Client: A phenylalanine on one of the target's helices lies against both helices of my minibinder. What happens as the interface around it changes?

The target is an RNA-binding protein from Cytophagales: MNKFKPRYTERTRNQSTSSVKEVLEKYLEIYRLKESFDETYVTAHWEKIMGKPIASRTTSVFVKGNTLYVQLDSAPLREELVRAKGKILEMVNAEMGKTLVTDIVYF

The starting binder is: MSERERRRRERLRRKLQRQEEKFEAGLEELEAIIREYEDHFRANGGRGSAEALQEYRALKAIHGEAAEFIERIRETKRELSQ

The two are predicted to dock like this:
């Protein structure tokens, strides 16, 4: 009786296709989790990255997508940071060792 | 430390806890899949197709990356608790 063979044949044929897809799905899951943590890391270490003067005036900071969102309680500081956008992006991305953010939105 | 900063740290700590749990669940799933490959090789005299071996190596690499990465989450959690 060869009913067992359909399972082995199905597994061999489908396992190769299913396993490649499964490996890719696991890679993407882990990658997304890493990105989620990297975003949280920036928020958790904002003072380390930017220093106390800026952090003490920051009421909210987070990353979503490739955009850094920063809320400040000082209009002069906000104006200064608007002009320093390129440097801030460089500081954040240097801390991360990769290009995590490409834009800043002040709110 | 101000009350606002304390609440911010607590929210971040809870978020990191959820991220750690998702990583742990992902690691467990990867380990189960890796065991399926190992069982398959064992059932076939320690051998596998070139494709199965490549897939196995990729899964082991992904697992290793995730296992190293979760320590960064745990460290950040500890820092927020100090």

Consultant: That residue is the target's Phe37. All structures and binding effects here are model predictions, and experiments might disagree. Each round makes one substitution in the template, the best binder so far.

Client: Take I33L. The binder's Ile33, in helix 1, rests against the target's Lys26.

Consultant: Predicted binding is essentially unchanged, so Ile33 stays. Leucine meets the target's Pro6 and Tyr8 instead, apparently trading one nonpolar contact for another.

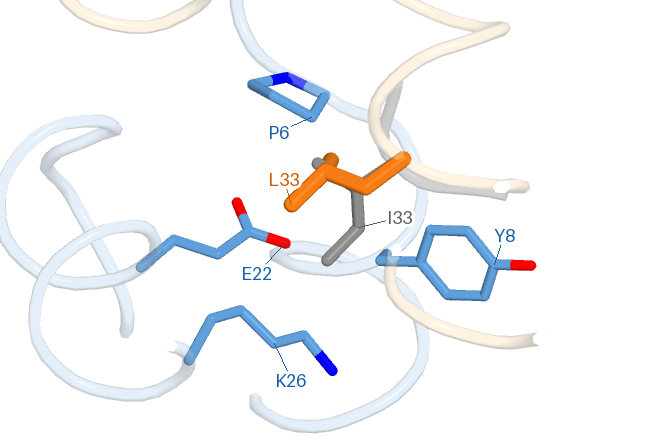
I33L near target Pro6, Tyr8 and Lys26, with the old side chain gray, the new one orange and target residues blue. Only one of the repeated predictions is pictured each time, with dashes for its possible hydrogen bonds; the text counts only contacts that most of the models share.

Client: What about E65Y? Glu65, in helix 2, forms a salt bridge with the target's Lys34.

Consultant: It ranks lower and is dropped. Tyrosine lies against target Ile30 and Lys34, but the charge pair is gone, as is the one between binder Arg72 and target Asp38. The added packing probably cannot repay those losses.

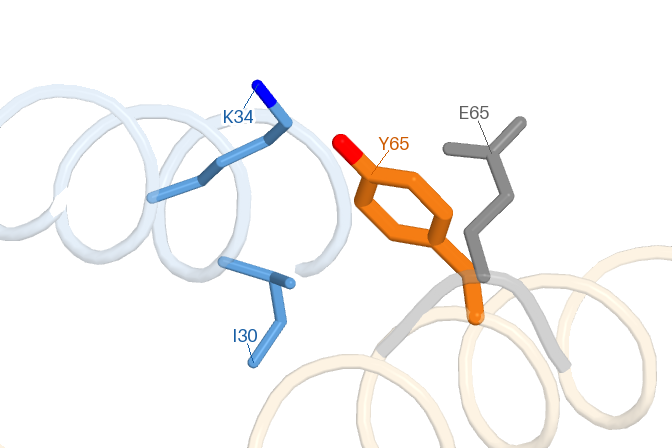
E65Y beside target Ile30 and Lys34.

Client: And Q19L? Gln19, in helix 1, touches the target's Phe37 and hydrogen-bonds to Thr40 and to Ser36, including its backbone.

Consultant: Predicted binding is far weaker, so glutamine remains. Leucine still reaches Ser36 and Phe37, but its side chain cannot hydrogen-bond. New bonds appear elsewhere, such as binder Lys15 to target Thr40, yet seem a poor replacement.

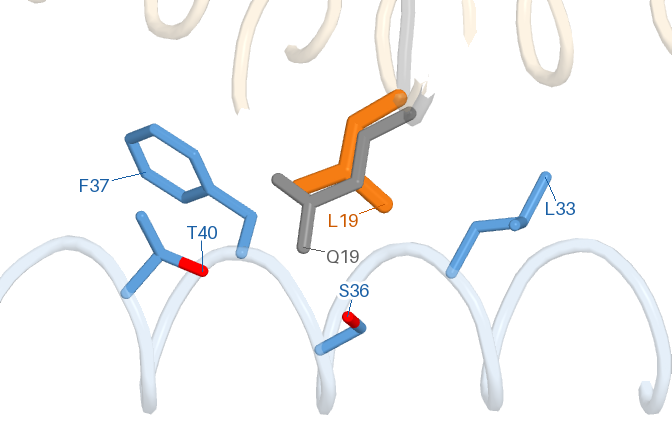
Q19L with target Ser36, Phe37 and Thr40.

Client: How does L12F fare? Leu12, in helix 1, covers the target's Thr43 and Ala44.

Consultant: It is computed to be highly unfavorable and is discarded. The ring adds contact with target Thr40, but binder Arg8 loses its hydrogen bond to the Thr43 backbone, and binder Lys22 and Phe23 lose some packing. Despite new polar contacts from binder Arg4, the extra bulk may unseat the helix.

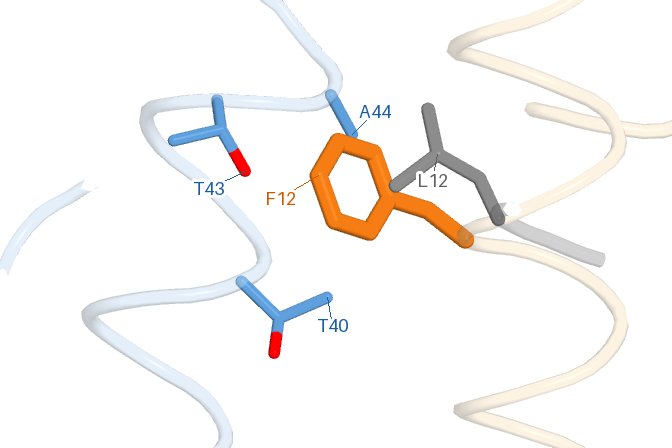
L12F against target Thr40, Thr43 and Ala44.

Client: What of T76S? Thr76, in helix 2, sits against the target's Phe37 and His45.

Consultant: Predicted binding is stronger, and this becomes the template. Serine keeps both contacts, adds target Tyr41 and hydrogen-bonds to His45. Binder Glu79 gains a salt bridge to target Lys48, and binder Lys15 now meets target Thr40. Removing a methyl group plausibly lets the helix settle closer.

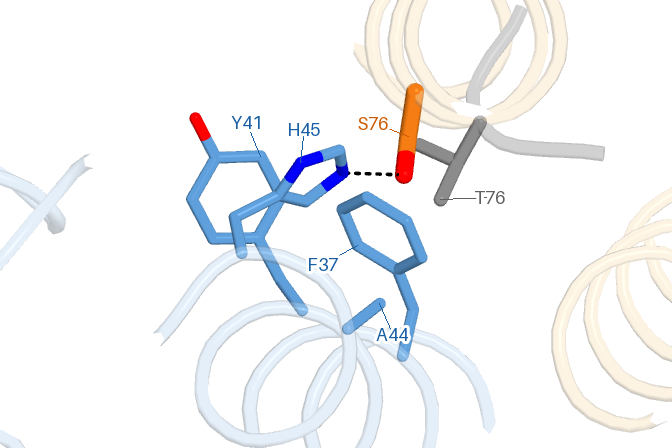
T76S among target Phe37, Tyr41 and His45.

Client: Then S76H, replacing that serine and its contacts with target Phe37, Tyr41 and His45?

Consultant: It ranks far lower, so Ser76 is retained. The complex has no reliably predicted arrangement, leaving no contacts to interpret. Histidine may simply be too large for a spot that prefers serine to threonine.

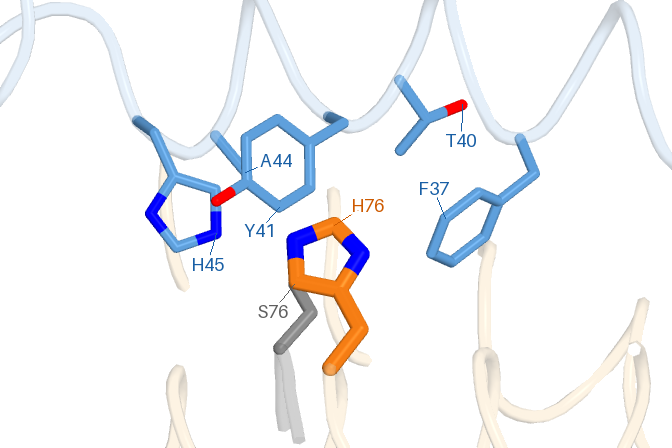
S76H with target Phe37, Tyr41 and His45.

Client: Consider I73R. Ile73, in helix 2, also leans on the target's Phe37.

Consultant: Predicted binding is much weaker, and isoleucine stays. Arginine retains Phe37, pairs with target Asp38 and hydrogen-bonds to the target's Met96 backbone, but approaches its positively charged Lys98. The binder shifts, losing contacts from its Arg8, Ala66 and Arg72 while gaining others. A long, charged side chain seems to disrupt the fit here.

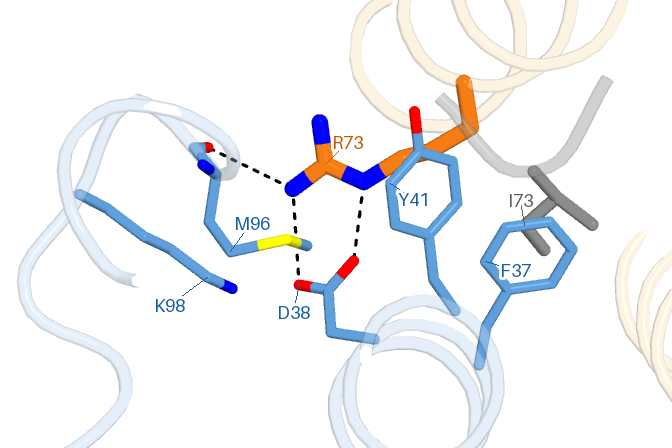
I73R near target Phe37, Asp38, Met96 and Lys98, with the old binder overlaid on the new pose.

Client: How about L80I? Leu80, near the end of helix 2, contacts the target's Ala44 and His45.

Consultant: The ranking hardly moves, so leucine stays. Isoleucine keeps only Ala44, suggesting that this position's contact with His45 matters little.

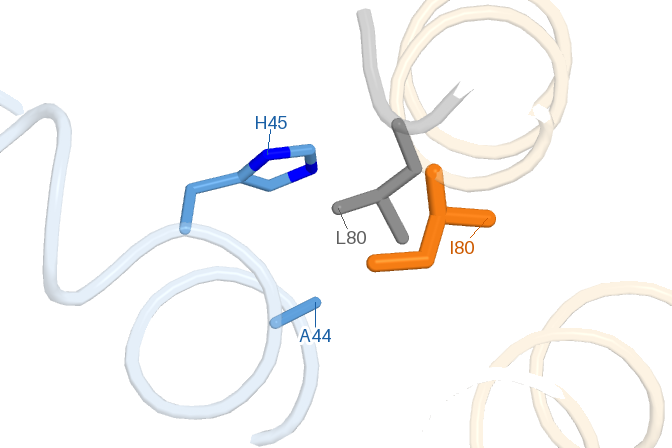
L80I beside target Ala44 and His45.

Client: And L59Y? Leu59, in helix 2, touches the target's Val23.

Consultant: This is computed to be favorable, and Tyr59 joins Ser76 in the template. Tyrosine keeps Val23 and extends to target Lys26. Its broad ring probably buries more surface against the lysine's hydrocarbon stretch.

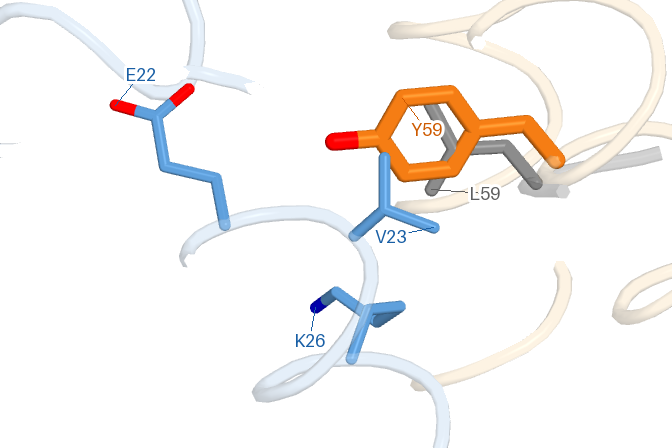
L59Y with target Glu22, Val23 and Lys26.

Client: What does E55N do? Glu55, in helix 2, lies against the target's Ser19 and Val23.

Consultant: Predicted binding is about the same, and Glu55 remains. The shorter, neutral asparagine touches only Val23, so neither the charge nor the Ser19 contact appears essential.

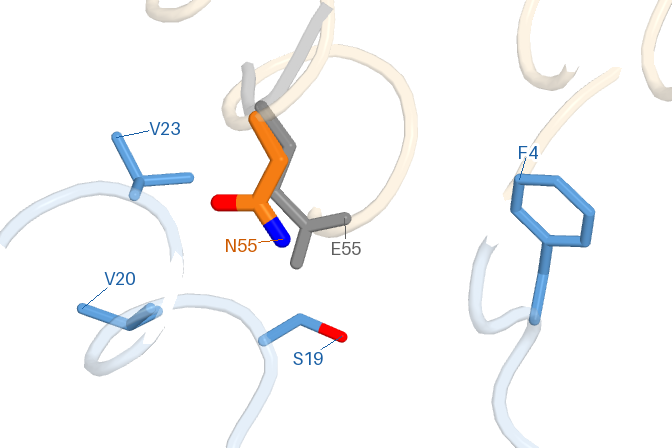
E55N near target Ser19, Val20 and Val23.

Client: Suppose we reverse a charge with E29R. The binder's Glu29, in helix 1, touches target Tyr8 and pairs with Lys26, but sits near the target's own Glu29.

Consultant: It ranks about level and is not adopted. Arginine pairs with target Glu29 but now lies near Lys26. Either charge gets one attraction and one repulsion, which likely explains the tie.

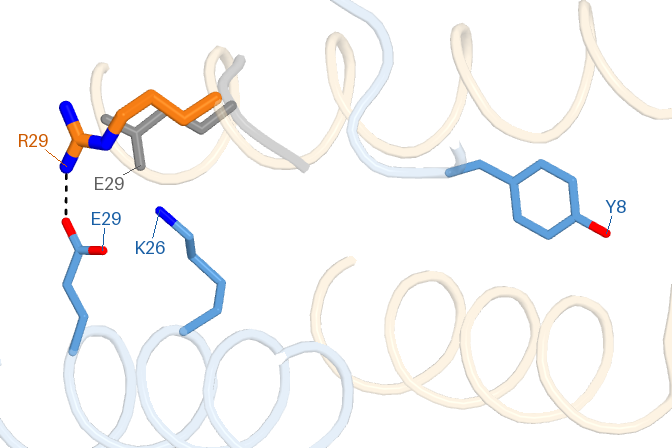
E29R with target Tyr8, Lys26 and Glu29.

Client: What about A32D? Ala32, in helix 1, just grazes the target's Tyr8.

Consultant: It is computed to be neutral, so alanine stays. Aspartate finds no lasting partner, and there was apparently little contact to lose.

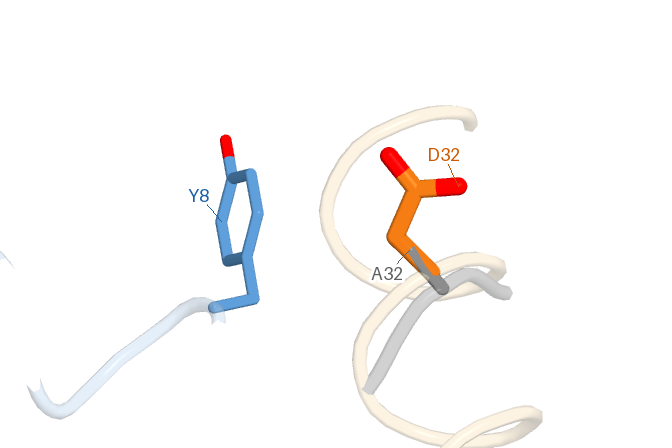
A32D near target Tyr8.

Client: And E68R? Glu68, in helix 2, has no consistent contact with the target.

Consultant: Predicted binding holds steady, as does the template. Arginine makes no consistent contact either, so the charge is probably too distant to matter.

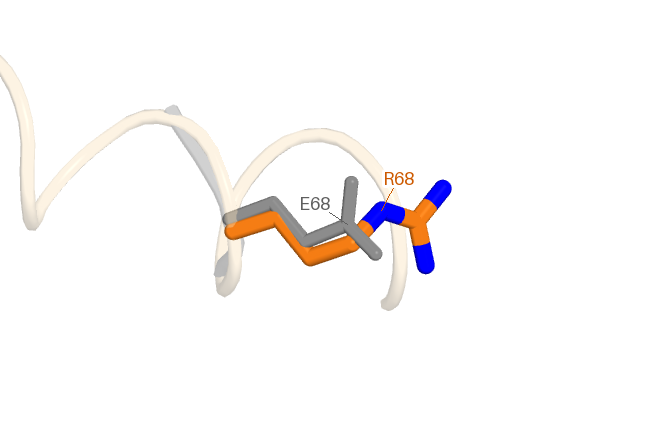
E68R, with no target residue close enough to draw.

Client: How does Q19S compare? It replaces the glutamine that bonds to target Ser36 and Thr40 and touches Phe37.

Consultant: It ranks far lower, and Gln19 is kept. Serine only brushes Phe37 and loses the hydrogen bonds. Taken with the leucine result, this suggests the position needs both reach and a polar tip.

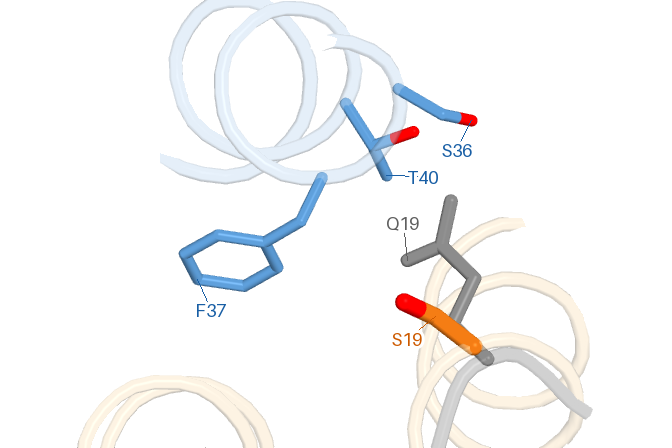
Q19S with target Ser36, Phe37 and Thr40.

Client: What of E36H? Glu36, in helix 1, lies along the target's Pro6, Arg7 and Tyr8, hydrogen-bonding to the backbone of the latter two.

Consultant: Predicted binding shows no real change, so Glu36 stays. Yet histidine keeps no stable contact, and the contacts alone don't explain the tie. Perhaps this end of the target is only loosely held.

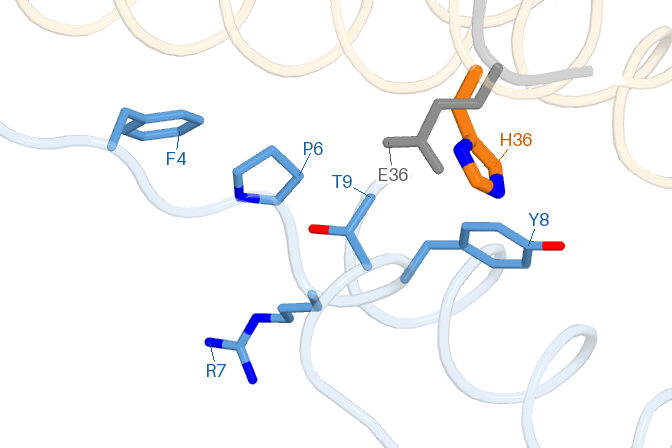
E36H near target Pro6, Arg7 and Tyr8.

Client: And I33M? In the current template, Ile33 rests on the target's Pro6.

Consultant: The two rank alike, and isoleucine remains. Methionine only skims target Lys26. With leucine also neutral, the exact nonpolar shape seems unimportant here.

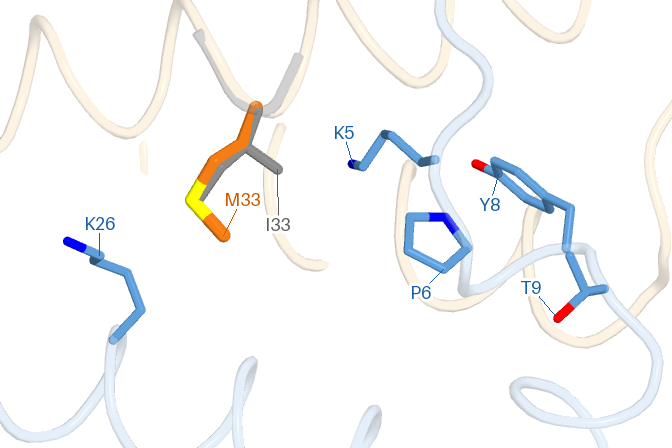
I33M with target Pro6, Tyr8 and Lys26.

Client: What happens with E79D? Glu79, in helix 2, touches the target's His45 and forms a salt bridge with Lys48.

Consultant: The computed effect is negligible, and Glu79 stays. The shorter aspartate loses the bridge and scarcely reaches His45, so that charge pair probably contributes little.

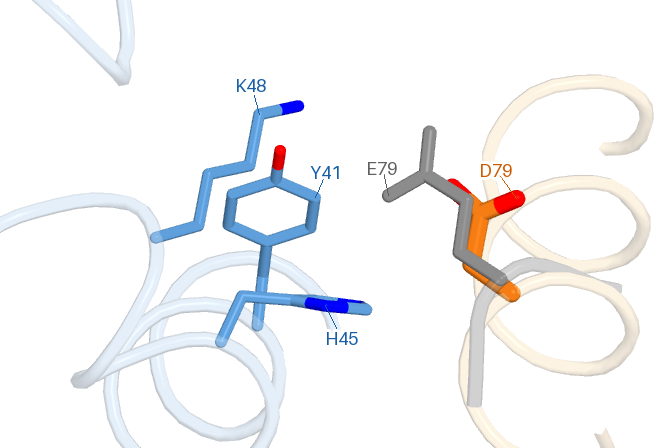
E79D near target Tyr41, His45 and Lys48.

Client: Which design comes out best overall?

Consultant: The one carrying T76S and L59Y. It ranks higher than the start, and its interface is confidently predicted.

Its sequence is: MSERERRRRERLRRKLQRQEEKFEAGLEELEAIIREYEDHFRANGGRGSAEALQEYRAYKAIHGEAAEFIERIRESKRELSQ

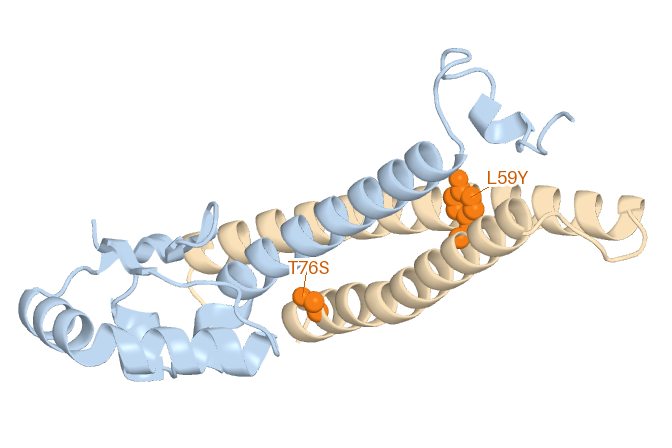
The final complex, with the target pale blue, the binder pale orange and the side chains that differ from the start as orange spheres.

Client: So what does this target want from a binder?

Consultant: The predictions favor nonpolar packing around the target's Phe37, supplied by binder Leu16, Phe69 and Ile73, although only Ile73 is varied here. Beside it, they favor Gln19 for hydrogen bonds to target Ser36 and Thr40, and a small hydroxyl side chain at binder position 76, facing target His45.

They also favor leucine at binder position 12, tyrosine at 59 across target Val23 and Lys26, and glutamate at 65 opposite target Lys34. Binder positions 29, 32, 33, 36, 55, 68, 79 and 80 tolerate the substitutions tried, without predicted gain.

They disfavor bulky rings at binder positions 12 and 76, arginine at 73, trading the salt bridge at 65 for tyrosine packing, and giving up either the length or the polarity of Gln19.